The target is a bacterial hydrogenase maturation protease, or possibly one domain of it. The site for the binder centres on a set of strands and their neighbouring loops, where exposed leucines lie among many basic side chains.

Target sequence: MTSNATPFTVQLRSDGYLVLPVSLAQRFFPADTLLAMPRGNELWLLPTRGPGGGGLLLKQRNPAGDRSVLVREVLHDDGPTGDLPAFWDDERGALRVALVPASSMTTQMTTHSFTDIS

The starting design is a helical minibinder of 92 residues: PTREEILERYRRYFLRRYLPGLIRAARRYIPDPRDQRRALRRQLAEFEVELAEFVFDGEGRPYPEPIILNNLRKMHRNLAGRIRAIGERLRQ

The two are predicted to dock like this:
């Protein structure tokens, strides 16, 4: 991939919570609900339509408005903890989180493209 | 107050404030009273599993109350919506 876009960063905590920064959550998950699906070495997060639409509820985590969602049952504690890169897949309508060890971040980059999607 | 006392306070708040609405949703959308009770038990069990995460951060400190109340309100809307979806599926 030769994109100049900086991927988003999400945090997978050792307690099994995935933390989404407020700006990312507001942009892609405005209804505070999503489906989480493991796919290979990725976790796919698909926004859903909100109350009654199914999926997992994003909880407010702090006064800044960061969101969290418990993904232990989906991942069974298999994913690497810490900061993980994520990118929005417009064709699939999903935020794709790479479940990679932090030591694999050789493309840590300096690019941003996620703010262009609304 | 202890961790358990704080949890019990918000459990009681949720049930007092929102359980009547969940019961109304079950009665409105689910024809069979037996299925109504089953749906309510299921949604309340999910609430019980997650309550501590609505109230405490990862360091065991309670969130500020406005955050807790906001998260409980969102959970109520979500559970009521799931009851509605169950009813729609049962009618098909």
């Amino acid at each position: 991939m030769t994109s100049n876009a900086t991927p988003f960063t999400v945090q997978l905590r050792s307690d099994g919570y995935l933390v989404l920064p407020v700006s990312l959550a507001q942009r892609f998950f405005p209804a505070d609900t999503l489906l989480a699906m493991p796919r290979g070495n990725e976790l796919w997060l698909l926004p859903t339509r909100g109350p009654g639409g199914g999926g997992l509820l994003l909880k407010q985590r702090n006064p800044a408005g960061d969101r969290s969602v418990l993904v232990r049952e989906v991942l069974h504690d298999d994913g690497p903890t810490g900061d993980l890169p994520a990118f929005w897949d417009d064709e699939r309508g999903a935020l794709r989180v790479a479940l990679v060890p932090a030591s694999s971040m050789t493309t840590q980059m300096t690019t941003h493209s996620f703010t262009d999607i609304s | 107050p202890t961790r358990e006392e704080i949890l019990e306070r918000y459990r009681r708040y949720f049930l007092r404030r929102y359980l009547p609405g969940l019961i109304r949703a079950a009665r409105r959308y689910i024809p069979d009273p037996r299925d109504q009770r089953r749906a309510l038990r299921r949604q309340l069990a999910e609430f019980e599993v997650e309550l501590a995460e609505f109230v405490f951060d990862g360091e065991g400190r309670p969130y500020p109350e406005p955050i807790i109340l906001n998260n409980l309100r969102k959970m109520h809307r979500n559970l009521a919506g799931r009851i509605r979806a169950i009813g729609e599926r049962l009618r098909q």

All structures and outcomes here are computed predictions, and none has been tested by experiment.

At the start, the binder's second helix places E53 against target Y17 and F54 against target K59, while Y63 in the following loop rests on target R61. The third helix runs along target residues 55 to 63, and its K74 forms a salt bridge with target D32. Each round mutates the running best, which is initially this design, and mutations always refer to the binder.

## Round 1: G58R

G58R is predicted to be harmful. Binder G58 sits in the loop, just brushing target R13, D15 and R61, and with arginine there the binder has no reliable placement. A new positive charge beside those arginines may be unwelcome, or the loop may need glycine's flexibility.

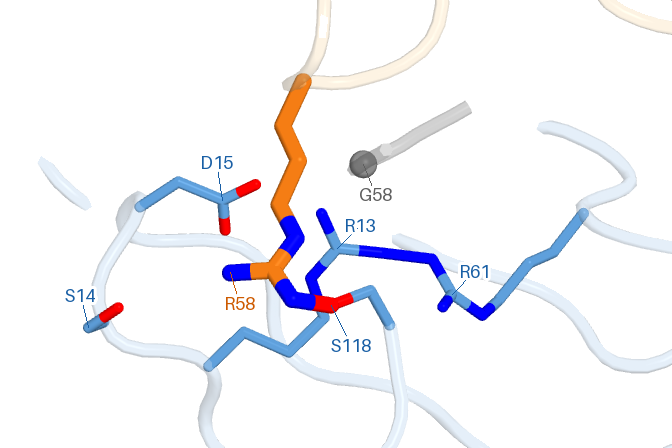
G58R near target R13, D15 and R61, with the old residue in gray, the new one in orange and target residues in blue. Only one of the repeated predictions is pictured each time, with dashes for its possible hydrogen bonds; the description keeps to bonds found in a majority of the models.

## Round 2: E50D/Y63R/I67R/R77W

The variant E50D/Y63R/I67R/R77W underperforms in silico. Before the change, binder Y63 lies on target R61, I67 on target Q60, N62 and P63, and R77 on target P51, while E50 grazes target K59. The new complex is too uncertain to read. Extra arginines facing a basic surface are a plausible problem, but no single mutation can be blamed.

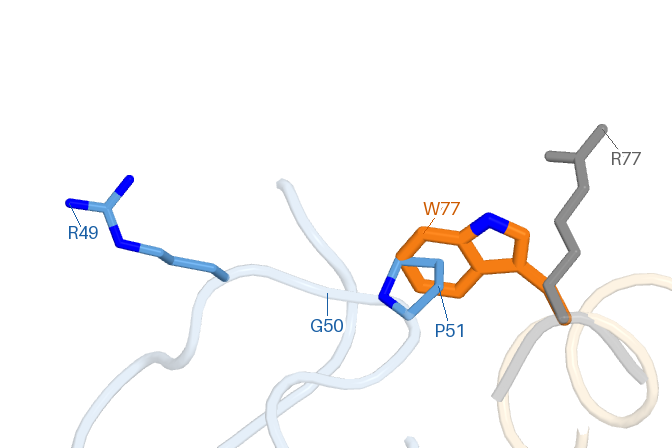
R77W, overlaid on the earlier design's pose, beside target R49, G50 and P51.

## Round 3: E53M/F54H/N70L/K74R

The predicted effect of E53M/F54H/N70L/K74R is negative. Methionine and leucine cannot reproduce the hydrogen bonds from binder E53 to target Y17 and from binder N70 to target Q60. The other mutations alter the side chains that meet target K59 and D32. With no dependable model of the complex, these possible costs cannot be separated.

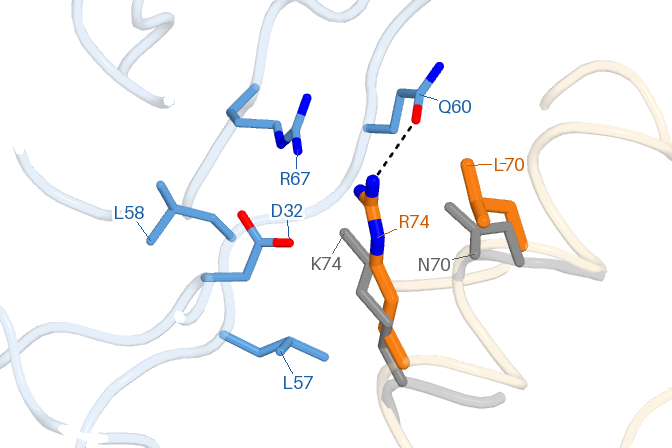
K74R and N70L with target D32, L57, L58, Q60 and R67.

## Round 4: V49R/F54M

With V49R/F54M, the design is predicted to bind far better, and it becomes the running best. Both positions are in the second helix. Binder M54 packs against target K59 as the phenylalanine did, and R49, replacing a valine with no lasting contact, comes near the like charge of target R72.

The clearer gains are next door: binder E50 now hydrogen bonds to target Y17 and rests on target L70, and binder E53 forms a salt bridge with target R13. Flexible methionine may let the helix settle more snugly, though the two mutations are not separated here.

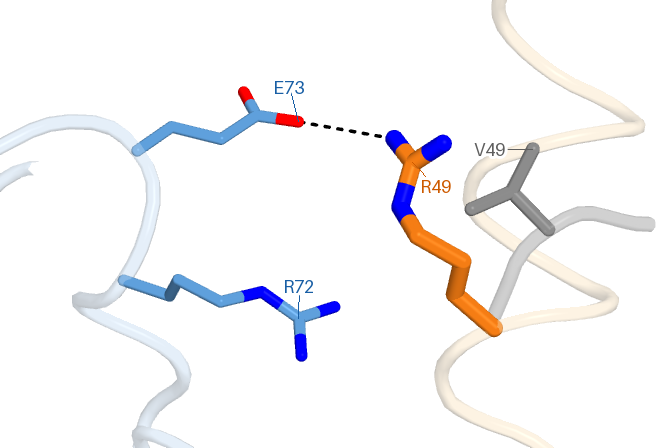
V49R beside target R72 and E73.

## Round 5: E50I/G58S

E50I/G58S is predicted to be very harmful. Binder E50 has a salt bridge to target K59 as well as its hydrogen bond to target Y17, and isoleucine can make neither. That loss may be why no trustworthy arrangement emerges, although serine also replaces the loop glycine near target R61.

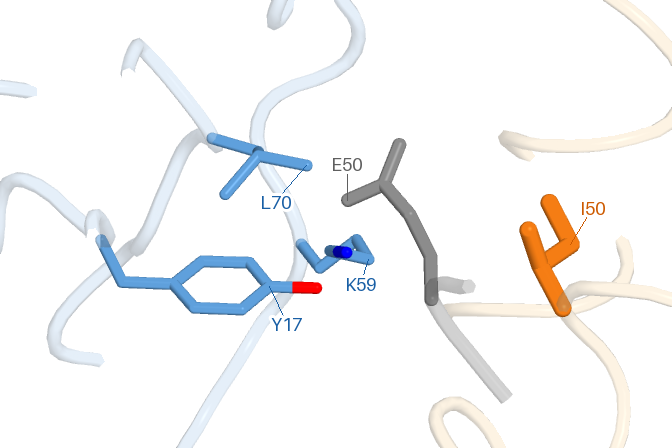
E50I with target Y17, K59 and L70.

## Round 6: R49Q/G81N

The pair R49Q/G81N underperforms badly in silico. The old contacts offer little explanation: binder R49 is near target R72, and binder G81, in the third helix, only skims target G52. The variant cannot be placed with confidence. Asparagine might be awkward where the helix passes close to the target, but that is a guess.

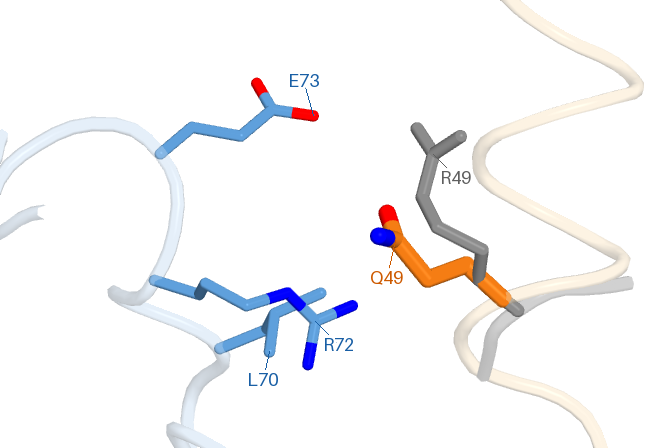
R49Q with target L70, R72 and E73.

## Round 7: Q43M/N78H/G81A/R84K

Q43M/N78H/G81A/R84K is predicted to be helpful, and all four mutations are carried forward. In the third helix, binder H78 lies against target L56 and L57, where asparagine made only glancing contact, and the methyl group of A81 reaches target P51. Binder positions 43 and 84 have no lasting contact before or after. Fuller coverage of this nonpolar patch is a reasonable explanation, though the credit belongs to the set.

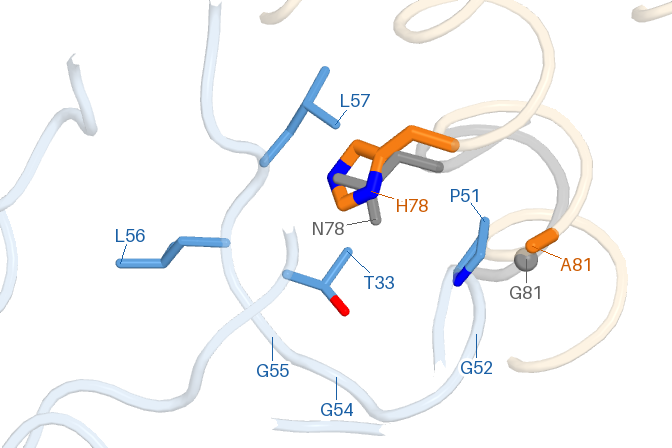
N78H and G81A with target residues including P51, G52, L56 and L57.

## Round 8: E53D/F56L/K74Y/R77L

The predicted effect of E53D/F56L/K74Y/R77L is strongly negative. In the running best, binder E53 pairs with target R13 and R61 and hydrogen bonds to target S68. Binder K74 pairs with target D32 and bonds to the backbone of target L58. Aspartate may be too short for the first role, and tyrosine lacks the charge for the second. Binder F56, whose backbone bonds to target R61, and the lightly engaged R77 change too, and the resulting pose is uncertain.

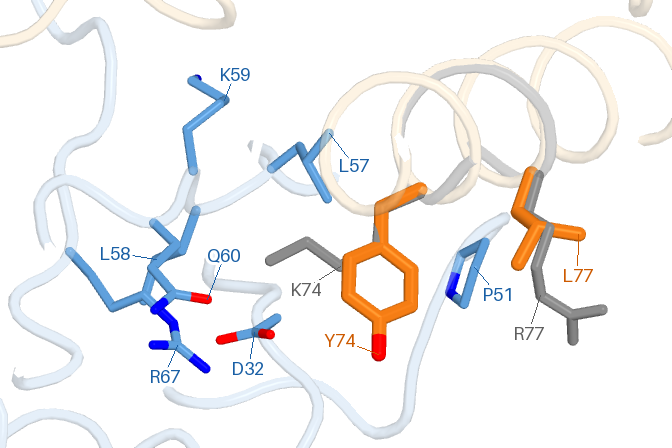
K74Y and R77L, overlaid on the earlier design's pose, with target D32, P51, L57, L58 and R67.

## Round 9: R82K

R82K is predicted to bind much worse. Neither side chain holds a steady contact from this third-helix position, and the only contact gained is binder E50 packing against target K59, so the contacts do not explain the drop. In the starting design R82 bonds to the backbone of target G55, which hints at a role that lysine fills poorly.

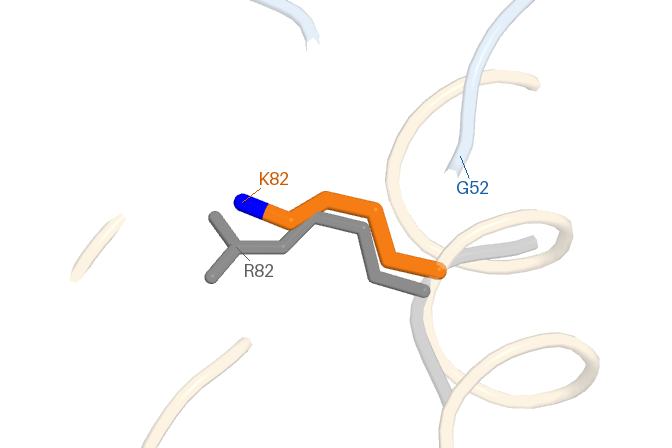
R82K near target G52.

## Round 10: E50L/K74Y

In silico, E50L/K74Y underperforms by a wide margin. It removes the charges that link binder E50 to target K59 and binder K74 to target D32, and no convincing complex remains. Leucine and tyrosine offer packing surface, but these sites probably need complementary charge.

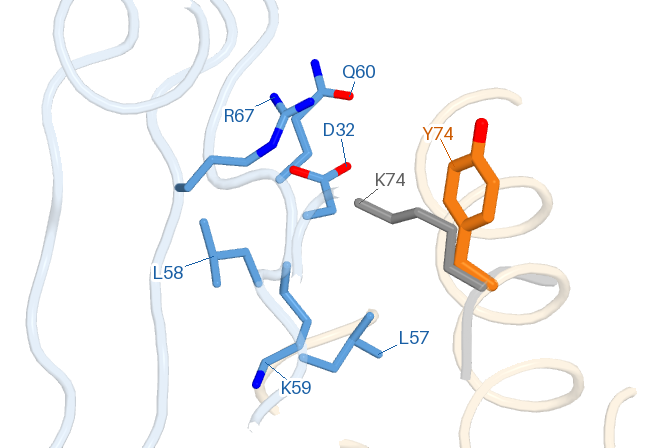
K74Y, overlaid on the earlier design's pose, with target D32, L57, L58 and R67.

## Round 11: I23R

I23R is predicted to be very harmful. Position 23, in the binder's first helix, has no regular contact with the target in either form. The interface changes only in that binder E53 is no longer close to target D15, which does not account for the result. Arginine may instead disturb the packing among the binder's own helices.

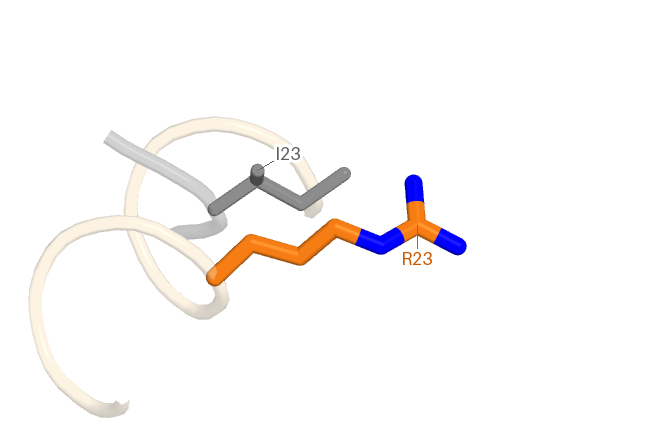
I23R, with no target residue close enough to be drawn.

## Round 12: R49K/E53Y/K74L/R77L

R49K/E53Y/K74L/R77L has a large negative predicted effect. Binder R49 by now rests on target L70 and pairs with target E73, while binder R77 only grazes target P51. Lysine keeps the charge at 49, but E53Y and K74L give up the salt bridges to target R13, R61 and D32. Those losses seem the likelier cause, though the variant's placement is too doubtful to inspect.

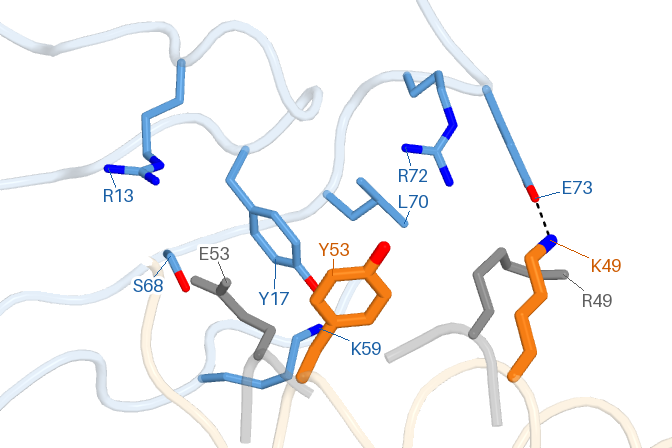
E53Y and R49K with target R13, Y17, S68, L70 and E73.

## Round 13: I67L/R77H

I67L/R77H is predicted to be harmless but no real improvement, so the running best stays. Binder L67 covers target Q60, N62 and P63 just as isoleucine does. Binder H77 and H78 both settle against target P51 and E50 against target K59, while K74 loses its bond to the backbone of target L58. These gains and losses may cancel.

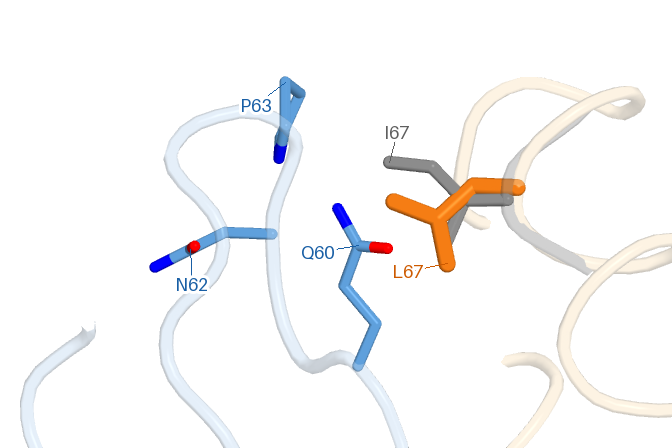
I67L with target Q60, N62 and P63.

## Round 14: R49M/E53V/D57N/H78D

The design carrying R49M/E53V/D57N/H78D is predicted to bind far worse. It removes the charged partners of target E73, R13 and R61, and puts an acid where binder H78 meets target L56 and L57. It also neutralizes binder D57, at the fringe of target R61. Any of these could contribute, and no credible pose is available to decide among them.

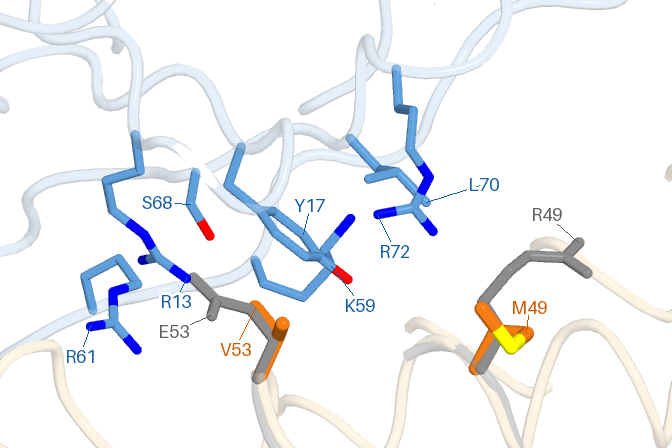
E53V and R49M, overlaid on the earlier design's pose, with target R13, Y17, R61, S68 and L70.

## Round 15: Y63L

Y63L strongly outperforms the running best in silico and takes its place. The loop tyrosine lay against target R61 and hydrogen bonded to it. Leucine gives up that bond but packs against both target R61 and N62, and neighbouring binder P64 now meets target P63. The smaller side chain appears to let the two loops fit more closely, which can be worth more than an exposed hydrogen bond.

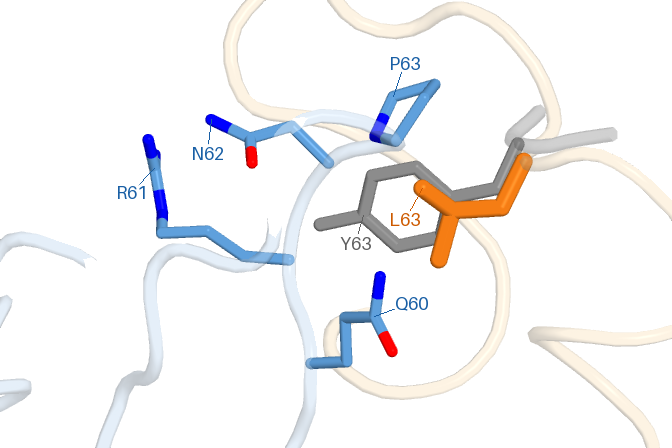
Y63L with target Q60, R61, N62 and P63.

## Round 16: R49V

The predicted effect of R49V is neutral, and R49 is kept. Restoring the starting valine trades the packing on target L70 and the salt bridge with target E73 for faint contact with target Y17, L70 and R72. The salt bridge therefore seems dispensable. This points toward F54M as the useful part of round 4, although the surrounding sequence has since changed.

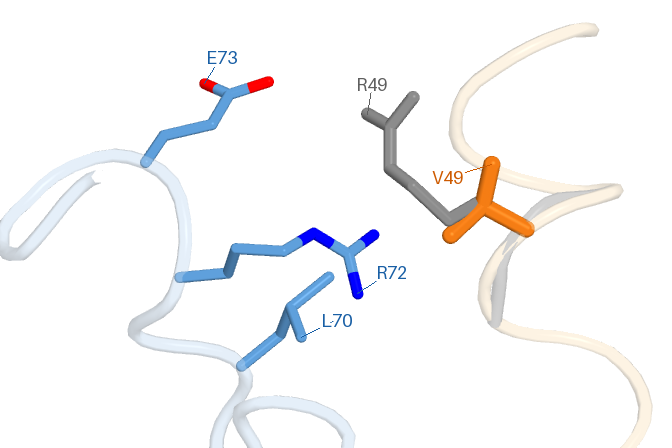
R49V with target L70, R72 and E73.

## Round 17: R49F/L63R/N71S/R77Y

R49F/L63R/N71S/R77Y is predicted to be severely harmful. Binder N71 packs against target K59 and bonds to the backbone of target Q60, whereas the shorter serine hardly reaches Q60. Binder R63 gains a bond to the backbone of target R61 but loses leucine's packing on target N62. Binder F49 lies on target L70 and R72, Y77 stays marginal, and K74 loses its bond to target L58. The changes at 63 and 71 are plausible causes, but neither is isolated.

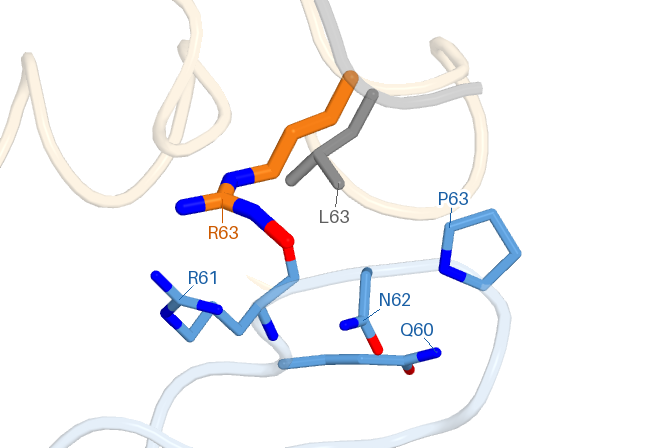
L63R with target Q60, R61, N62 and P63.

## Round 18: H78N

With H78N, the design is predicted to bind about as well as before, and H78 stays. Asparagine only brushes target T33, P51, G55 and L57, where histidine sits firmly on target L56 and L57. That packing apparently matters little here, so the gain in round 7 may owe more to its other mutations, perhaps G81A.

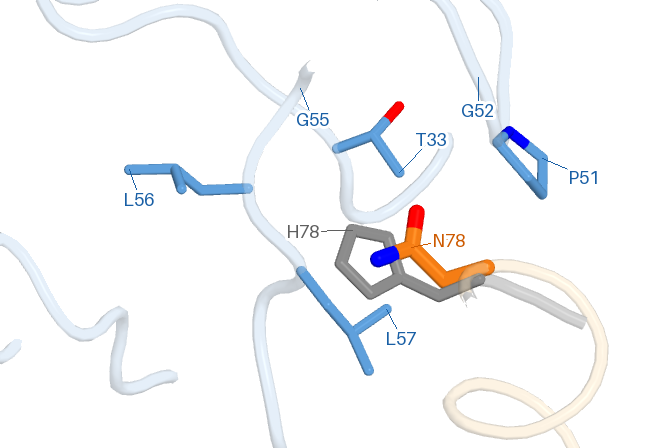
H78N with target T33, P51, G55, L56 and L57.

## Round 19: E50I/N71E

E50I/N71E underperforms heavily in silico. Binder E71 keeps the packing on target K59 and the bond to the backbone of target Q60. Binder I50 still touches target K59 but loses the salt bridge, along with the hydrogen bond to target Y17 and the contact with target L70. Together with rounds 5 and 10, this suggests that losing E50 is costly, though the new charge at 71 may also hurt.

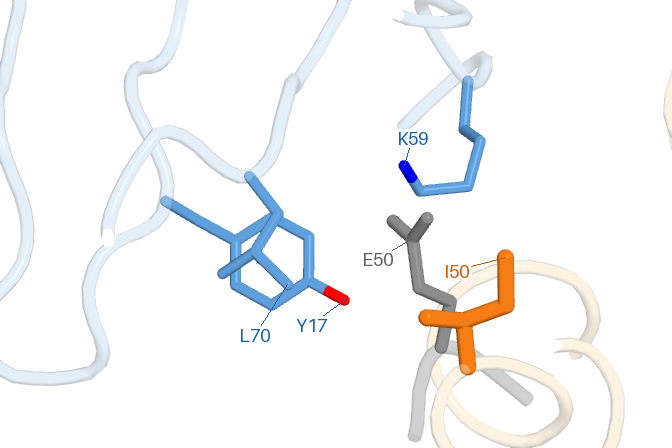
E50I beside target Y17, K59 and L70.

## What this target wants

The best design overall is the one from round 15, carrying Q43M/V49R/F54M/Y63L/N78H/G81A/R84K. It is predicted to bind far better than the start, and its interface is modelled with confidence.

Final sequence: PTREEILERYRRYFLRRYLPGLIRAARRYIPDPRDQRRALRRMLAEFERELAEMVFDGEGRPLPEPIILNNLRKMHRHLAARIKAIGERLRQ

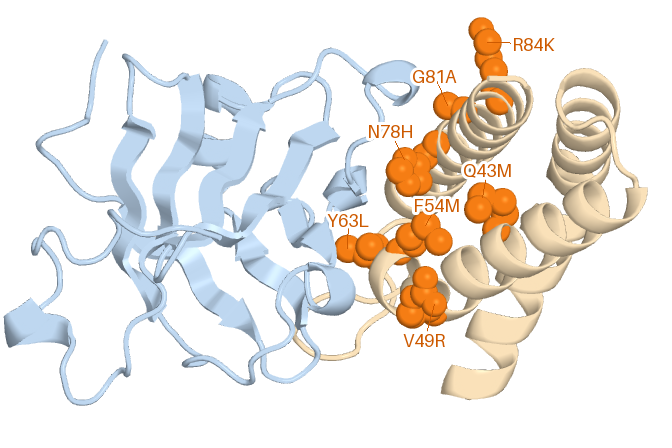
The whole final complex, with the target in pale blue, the binder in pale orange and side chains that differ from the start as orange spheres.

The predictions favor glutamates on the binder's second helix, facing the basic part of the site: E50 for target K59 and Y17, and E53 for target R13, R61 and S68. On the third helix they favor K74, which pairs with target D32, and N71, each of which also bonds to the target's backbone. Every variant that changes one of these residues fares worse, though always in company with other mutations.

Around these polar anchors, the modelled interface uses modest nonpolar side chains: binder M54 on target K59, L63 on target R61 and N62, isoleucine or leucine at 67 on target Q60 and P63, M75 on target L57, and A81 on target P51. Leucine at 63 has the most direct support. Binder positions 49, 77 and 78 allow some latitude, accepting valine, histidine and asparagine respectively.

The predictions argue against replacing the charged anchors with hydrophobic residues and against adding arginine to the loop that faces target R61. They also favor keeping binder I23 and R82, since a single mutation at either is very costly even when no steady target contact is lost.